A minibinder against a DUF4309 domain from Brevibacillus laterosporus

The binder covers a face of the target built from β-strands and their connecting loops, with an exposed strand edge on one side, a glycine-rich turn on the other and acidic side chains in between. The target is a DUF4309 domain-containing protein from Brevibacillus laterosporus. All structures and effects on binding described here come from computation, and none has been measured.

Target sequence: MDSEATSKSTTDESSDKPAEPIDENKHKLLLAIKEQAEKGKLKGITPSLGTAYKEIEKTYGKPKSISNVECWTYSYDHPKTTADFFYDHDSCGEELNQVKPTTQLNRITVEPAYYNVKLTENDIRQGLGKPTKAYVNEGYGGYDMYYNVGQYQIFIKIDDNSPDRSVSTISVRIPLDFDK

Starting binder, 65 residues: ETEVYSDAEIVRFLVENYGELEPEDQALVDLVAGSTTDAAIREKLSPYQRYTLFRRKMRVKRAQQ

At the start, the binder's short N-terminal strand pairs with the target edge from Lys64 to Asn68, while its fourth helix lies across the sheet. Below, residues numbered up to 62 are the binder's and higher ones are the target's.

The first variant is E1W/P47L. Glu1 only grazes the target's Lys64, while Pro47, at the start of the fourth helix, rests on Tyr140. The pair is expected to reduce affinity sharply, and the starting design stays. No reliable complex emerges, so the mutations cannot be assessed separately.

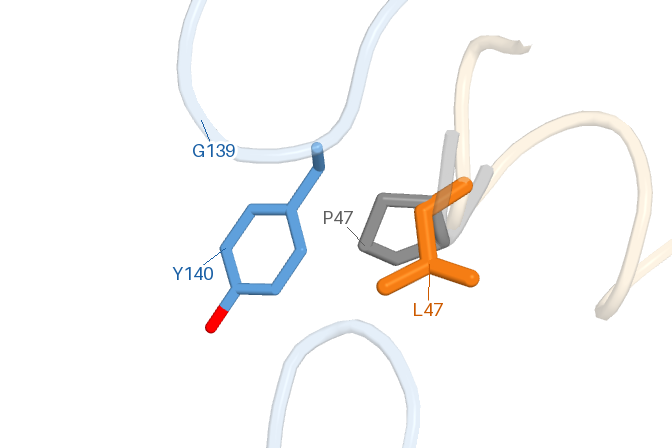
P47L laid onto the earlier pose near Gly139 and Tyr140, with the old side chain gray, the new one orange and target residues blue. Throughout, dashed lines are the polar contacts of just the one model drawn; the text counts only contacts that most of the models share.

In Y48M/M58K, the tyrosine being replaced lies against the target's Gly141, Gly142 and Lys157 and hydrogen-bonds to Ser168; Met58 has no steady partner. This variant outperforms the start by a wide margin in silico and becomes the running best. The pose shifts, and Met48 keeps the backbone bond to Tyr140 but loses Ser168. Lys58 forms a salt bridge with Asp84 and hydrogen-bonds to Ser75 and Thr82. An amine suits that cluster of oxygens, making Lys58 the likelier contributor.

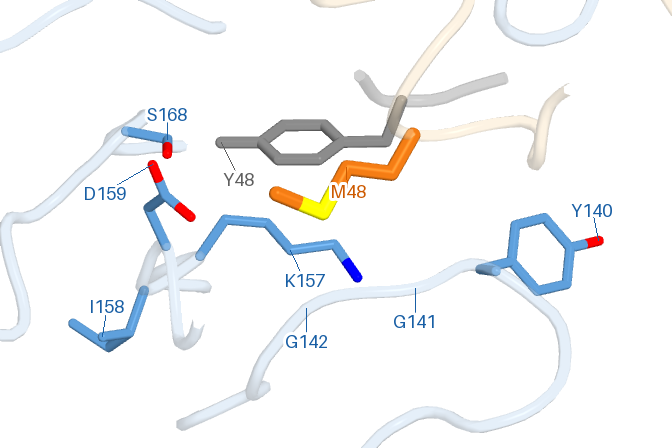
Y48M beside the target's Tyr140, Gly141, Gly142, Lys157, Asp159 and Ser168.

T2Y/R42M replaces a threonine that hydrogen-bonds to the target's Pro63 backbone and packs against Ser65 and Ile66, along with a third-helix arginine paired with Glu94. The result is expected to be a much weaker binder and is dropped. The complex cannot be modelled with confidence; a ring may fit poorly where the small threonine sat, though both mutations remain suspects.

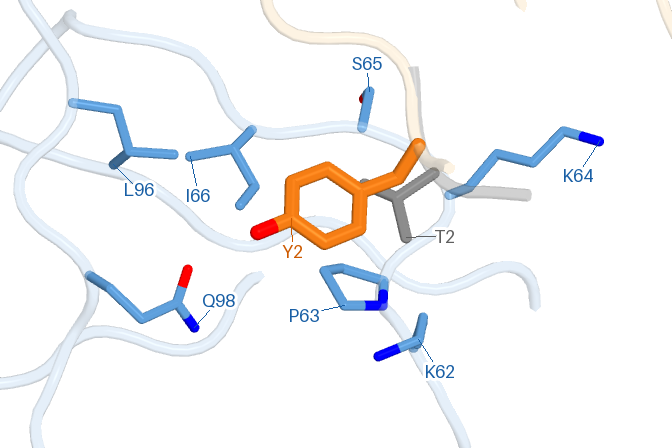
T2Y near the target's Pro63, Lys64, Ser65 and Ile66.

E3W/R42Y changes the same arginine together with Glu3, whose backbone pairs with the target's Lys64 and Ile66. It is predicted to be strongly deleterious and is not kept. Again no dependable pose is found, so any disturbance of the strand pairing by tryptophan is conjecture.

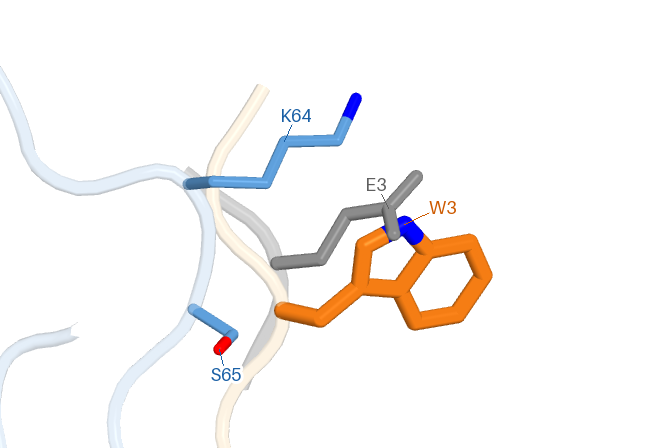
E3W next to the target's Lys64 and Ser65.

Next comes Y5F/R56Q. Tyr5 packs against the target's Ser65 and makes backbone bonds to Ile66 and Ser67, and Arg56 forms a salt bridge with Glu111. The variant underperforms badly in silico, leaving the running best unchanged. Phe5 still pairs with the edge strand, whereas Gln56 finds no lasting contact. The missing salt bridge is a plausible cause, although the tyrosine hydroxyl disappears at the same time.

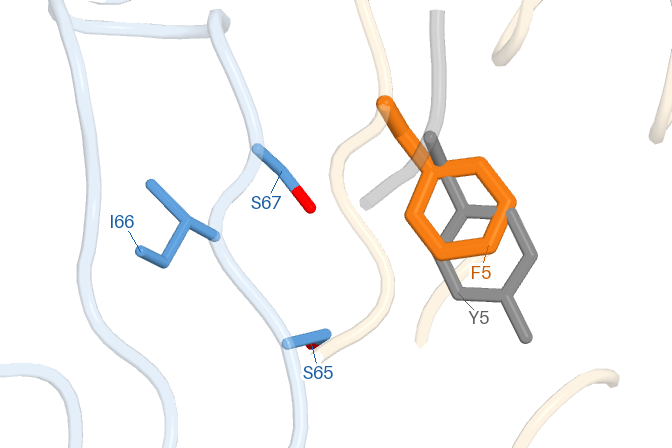
Y5F alongside the target's Ser65, Ile66 and Ser67.

S46D alters the loop before the fourth helix, where serine only brushes the target's Tyr140 and Gly141. It is expected to reduce affinity and is set aside. Asp46 does pack against Tyr140, so the contacts offer no clear explanation; partly burying a carboxylate without a partner may be costly.

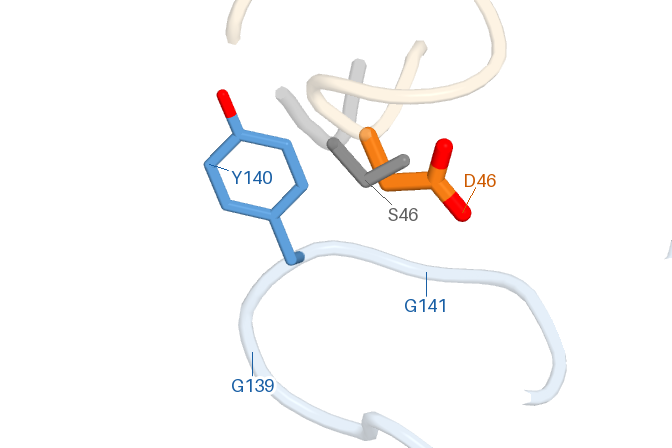
S46D by the target's Gly139, Tyr140 and Gly141.

M48Y returns tyrosine to the position where methionine touches the target's Gly141, Gly142, Lys157 and Asp159. It is predicted to be beneficial and is carried forward. The ring lies over the glycines and the hydroxyl regains Ser168, suggesting that a flat side chain with a polar tip suits this shallow site. The running best now differs from the start only by M58K, which assigns the earlier large gain to the lysine.

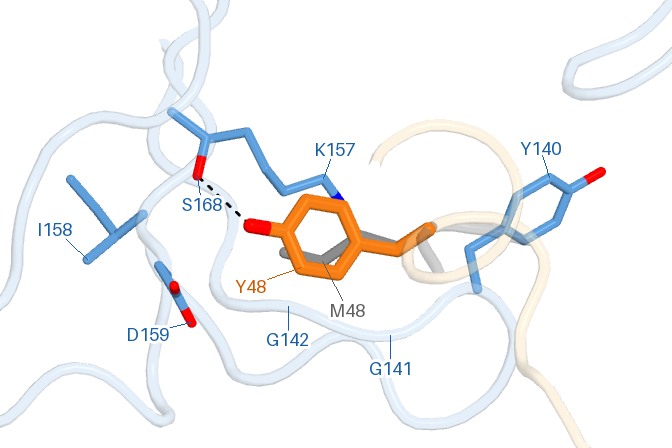
M48Y with the target's Tyr140, Gly141, Gly142, Lys157 and Ser168.

E1R/R55Y combines a change at the barely engaged N-terminus with replacement of Arg55, which packs against the target's Glu111 and Thr169 and forms a salt bridge with the former. A large drop in affinity is expected, and the variant is discarded. It yields no trustworthy pose. Removing a positive charge from the acidic patch could be responsible, but Arg1 cannot be excluded.

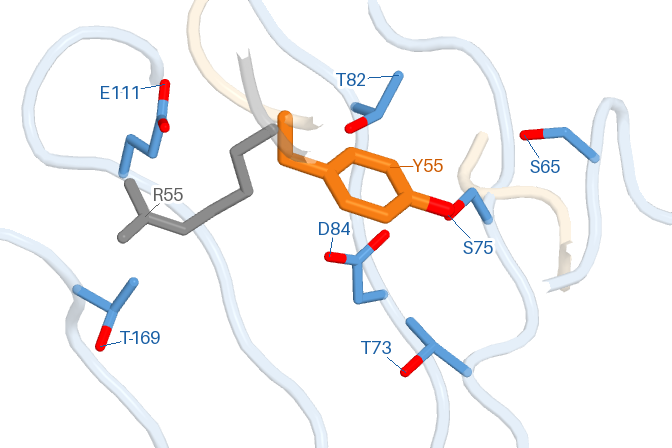
R55Y laid onto the earlier pose near the target's Thr82, Asp84, Glu111 and Thr169.

In I10L/Y51H, the first helix's Ile10 has only glancing contact with the target's Ser67 and Val69. Tyr51 sits against Val69, Glu70, Asp84 and Phe86 and hydrogen-bonds to Asp84. The predicted effect is severely deleterious, so neither mutation is retained. Leu10 remains peripheral, while His51 bonds to Glu70 and Tyr140 but no longer reaches Asp84 or Phe86. The shorter ring probably leaves the middle of the interface underfilled, though the leucine could also disturb the binder's fold.

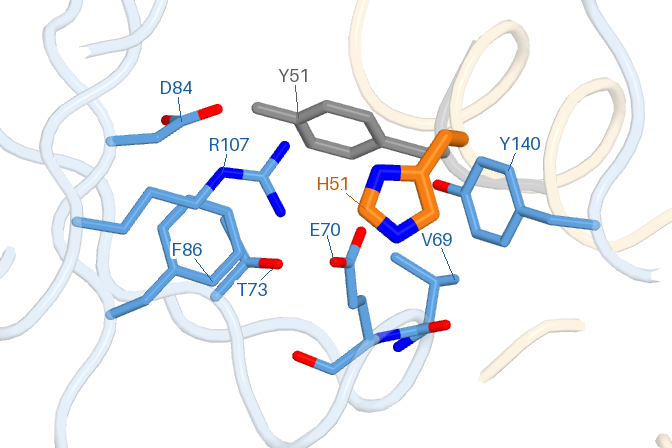
Y51H among the target's Val69, Glu70, Asp84, Phe86 and Tyr140.

R55E, made alone, reverses the charge of the arginine paired with the target's Glu111. It is expected to give a weaker binder and goes no further. Glu55 lands near the carboxylates of Asp84 and Glu111, so attraction presumably turns into repulsion.

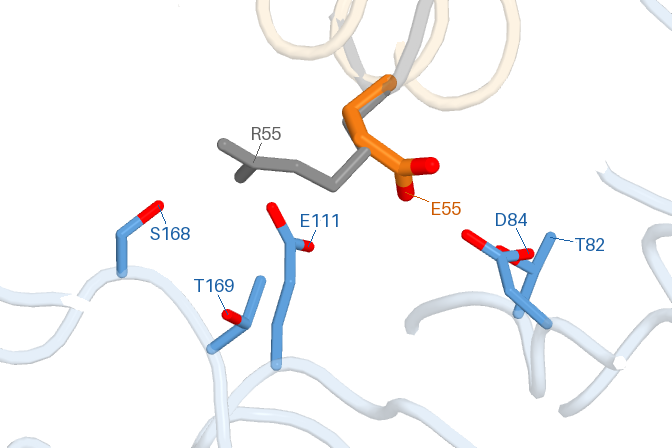
R55E facing the target's Asp84, Glu111 and Thr169.

Y48L/F54L swaps aromatics for leucine: Tyr48 on the target's glycine turn, and Phe54 against Ser67, Val69 and Thr73. It underperforms the running best in silico and is dropped. Leu54 keeps the same neighbors, but Leu48 loses Gly142 and Ser168. That echoes the preference for tyrosine over methionine here, although Leu54 may share the cost.

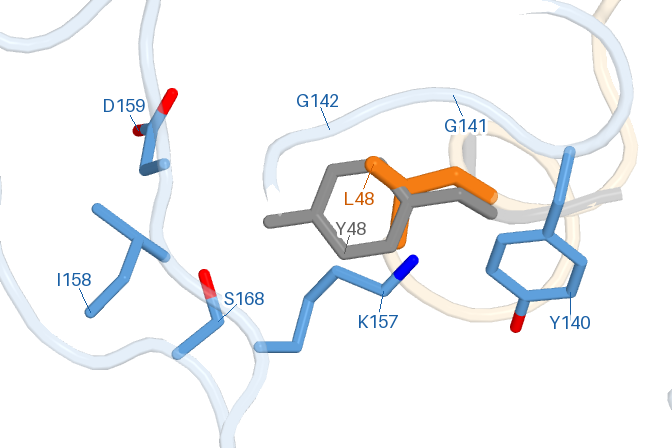
Y48L near the target's Tyr140, Gly141, Gly142, Lys157 and Ser168.

A27R changes a second-helix alanine with no steady target contact. It is predicted to be neutral, and the running best stands. Arg27 finds no partner either, which suggests that extra positive charge does little unless it is placed at the interface.

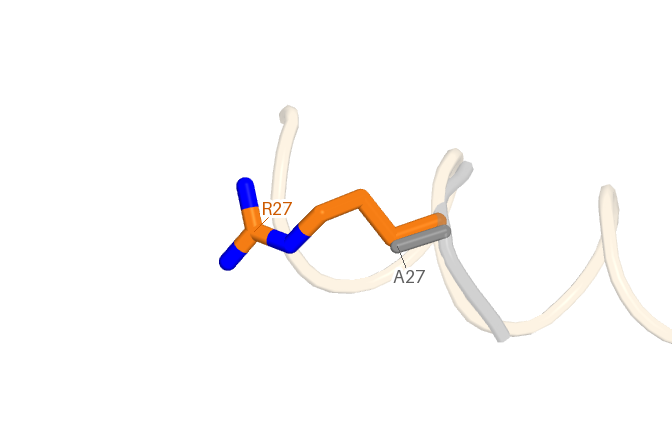
A27R, with no target residue close enough to be drawn.

R42E reverses the charge of the arginine that bridges to the target's Glu94. Expected affinity is about unchanged, and the mutation is not adopted. Glu42 loses the bridge and merely skims Asn68, so that ion pair appears dispensable. By inference, the earlier losses with T2Y/R42M and E3W/R42Y more likely arose at positions 2 and 3, though hydrophobic residues at 42 could carry their own penalty.

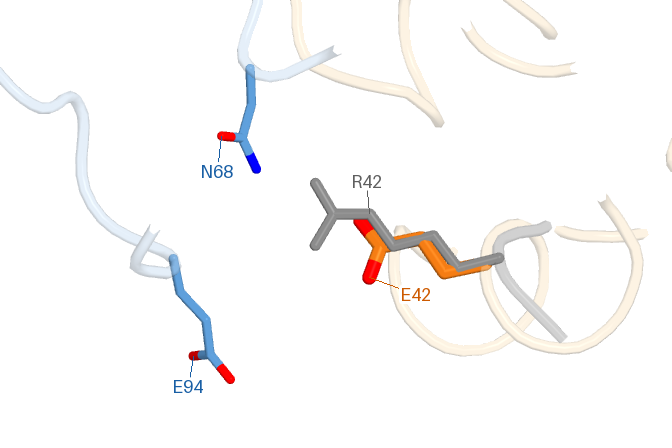
R42E with the target's Asn68 and Glu94.

V4I/D7L changes Val4, in loose contact with the target's Ile66, Trp72 and Leu96, and the first helix's Asp7, which hardly touches Val69. The pair is expected to enhance affinity and becomes the running best. Ile4 now packs against Leu96 and Leu7 against Val69, while Arg42 trades Glu94 for the Asn68 backbone. Both new side chains meet nonpolar partners, a likely source of the gain, but their shares are unknown.

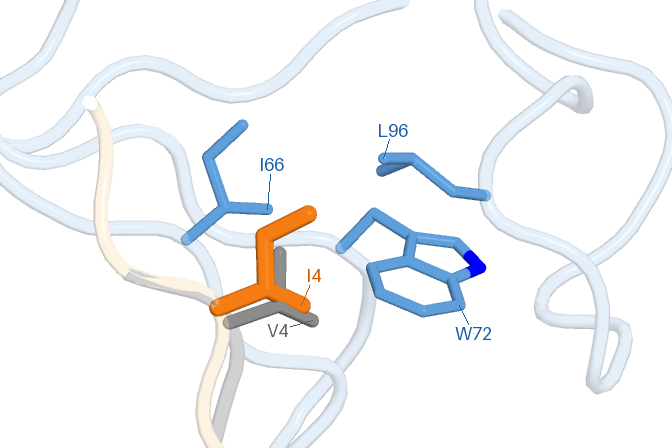
V4I beside the target's Ile66, Trp72 and Leu96.

E1G/Y5R removes the glutamate side chain that grazes the target's Lys64 and replaces the tyrosine lying on Ser65. This is expected to be a far weaker binder and is not kept. Arg5 holds the backbone pairing with Ile66 but loses Ser65 and Ser67, and Ile4 slips off Leu96. The strand seems less well seated without tyrosine, though Gly1 may contribute.

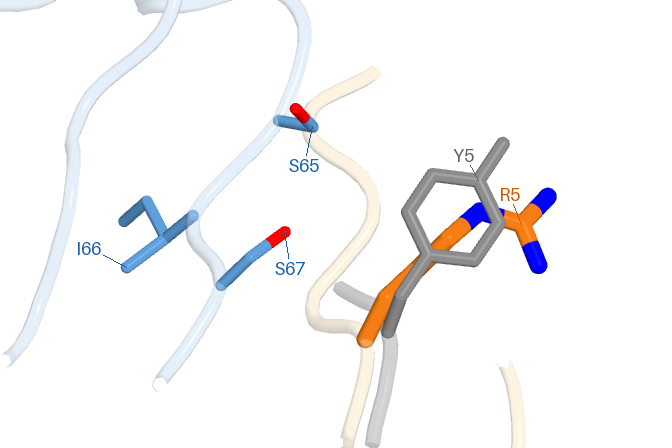
Y5R along the target's Ser65, Ile66 and Ser67.

The best design overall carries V4I, D7L and M58K. It has a confidently modelled interface and far outperforms the start in silico.

Final binder: ETEIYSLAEIVRFLVENYGELEPEDQALVDLVAGSTTDAAIREKLSPYQRYTLFRRKKRVKRAQQ

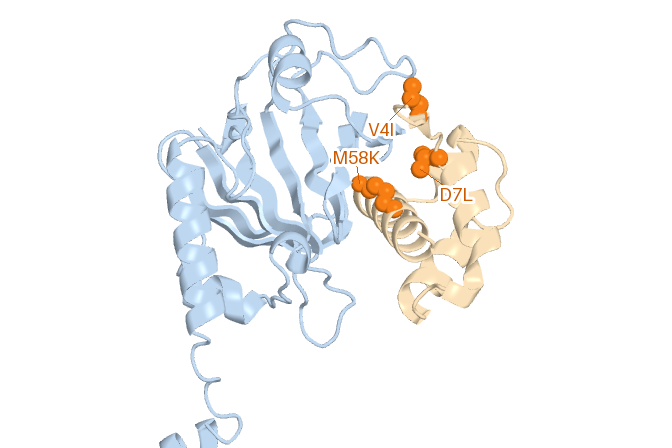
The final complex, with the target pale blue, the binder pale orange and side chains that differ from the start as orange spheres.

For this target, the predictions favor a binder that pairs a strand with the exposed edge and lays a helix across the sheet. The helix should present positive charge to the acidic patch: above all Lys58 toward Asp84, Ser75 and Thr82, with Arg55 and probably Arg56 toward Glu111. Tyrosine is preferred at 48, covering the glycines and reaching Ser168, and probably at 51, reaching Asp84 and Phe86. Aliphatic side chains at 4 and 7 are favored as a pair, against Leu96 and Val69.

The predictions argue against acidic residues at 46 and 55 and, less certainly because the mutations came in pairs, against large aromatics at 2 and 3 or replacing Tyr5 or Pro47. Charge changes at 27 and 42 appear to matter little.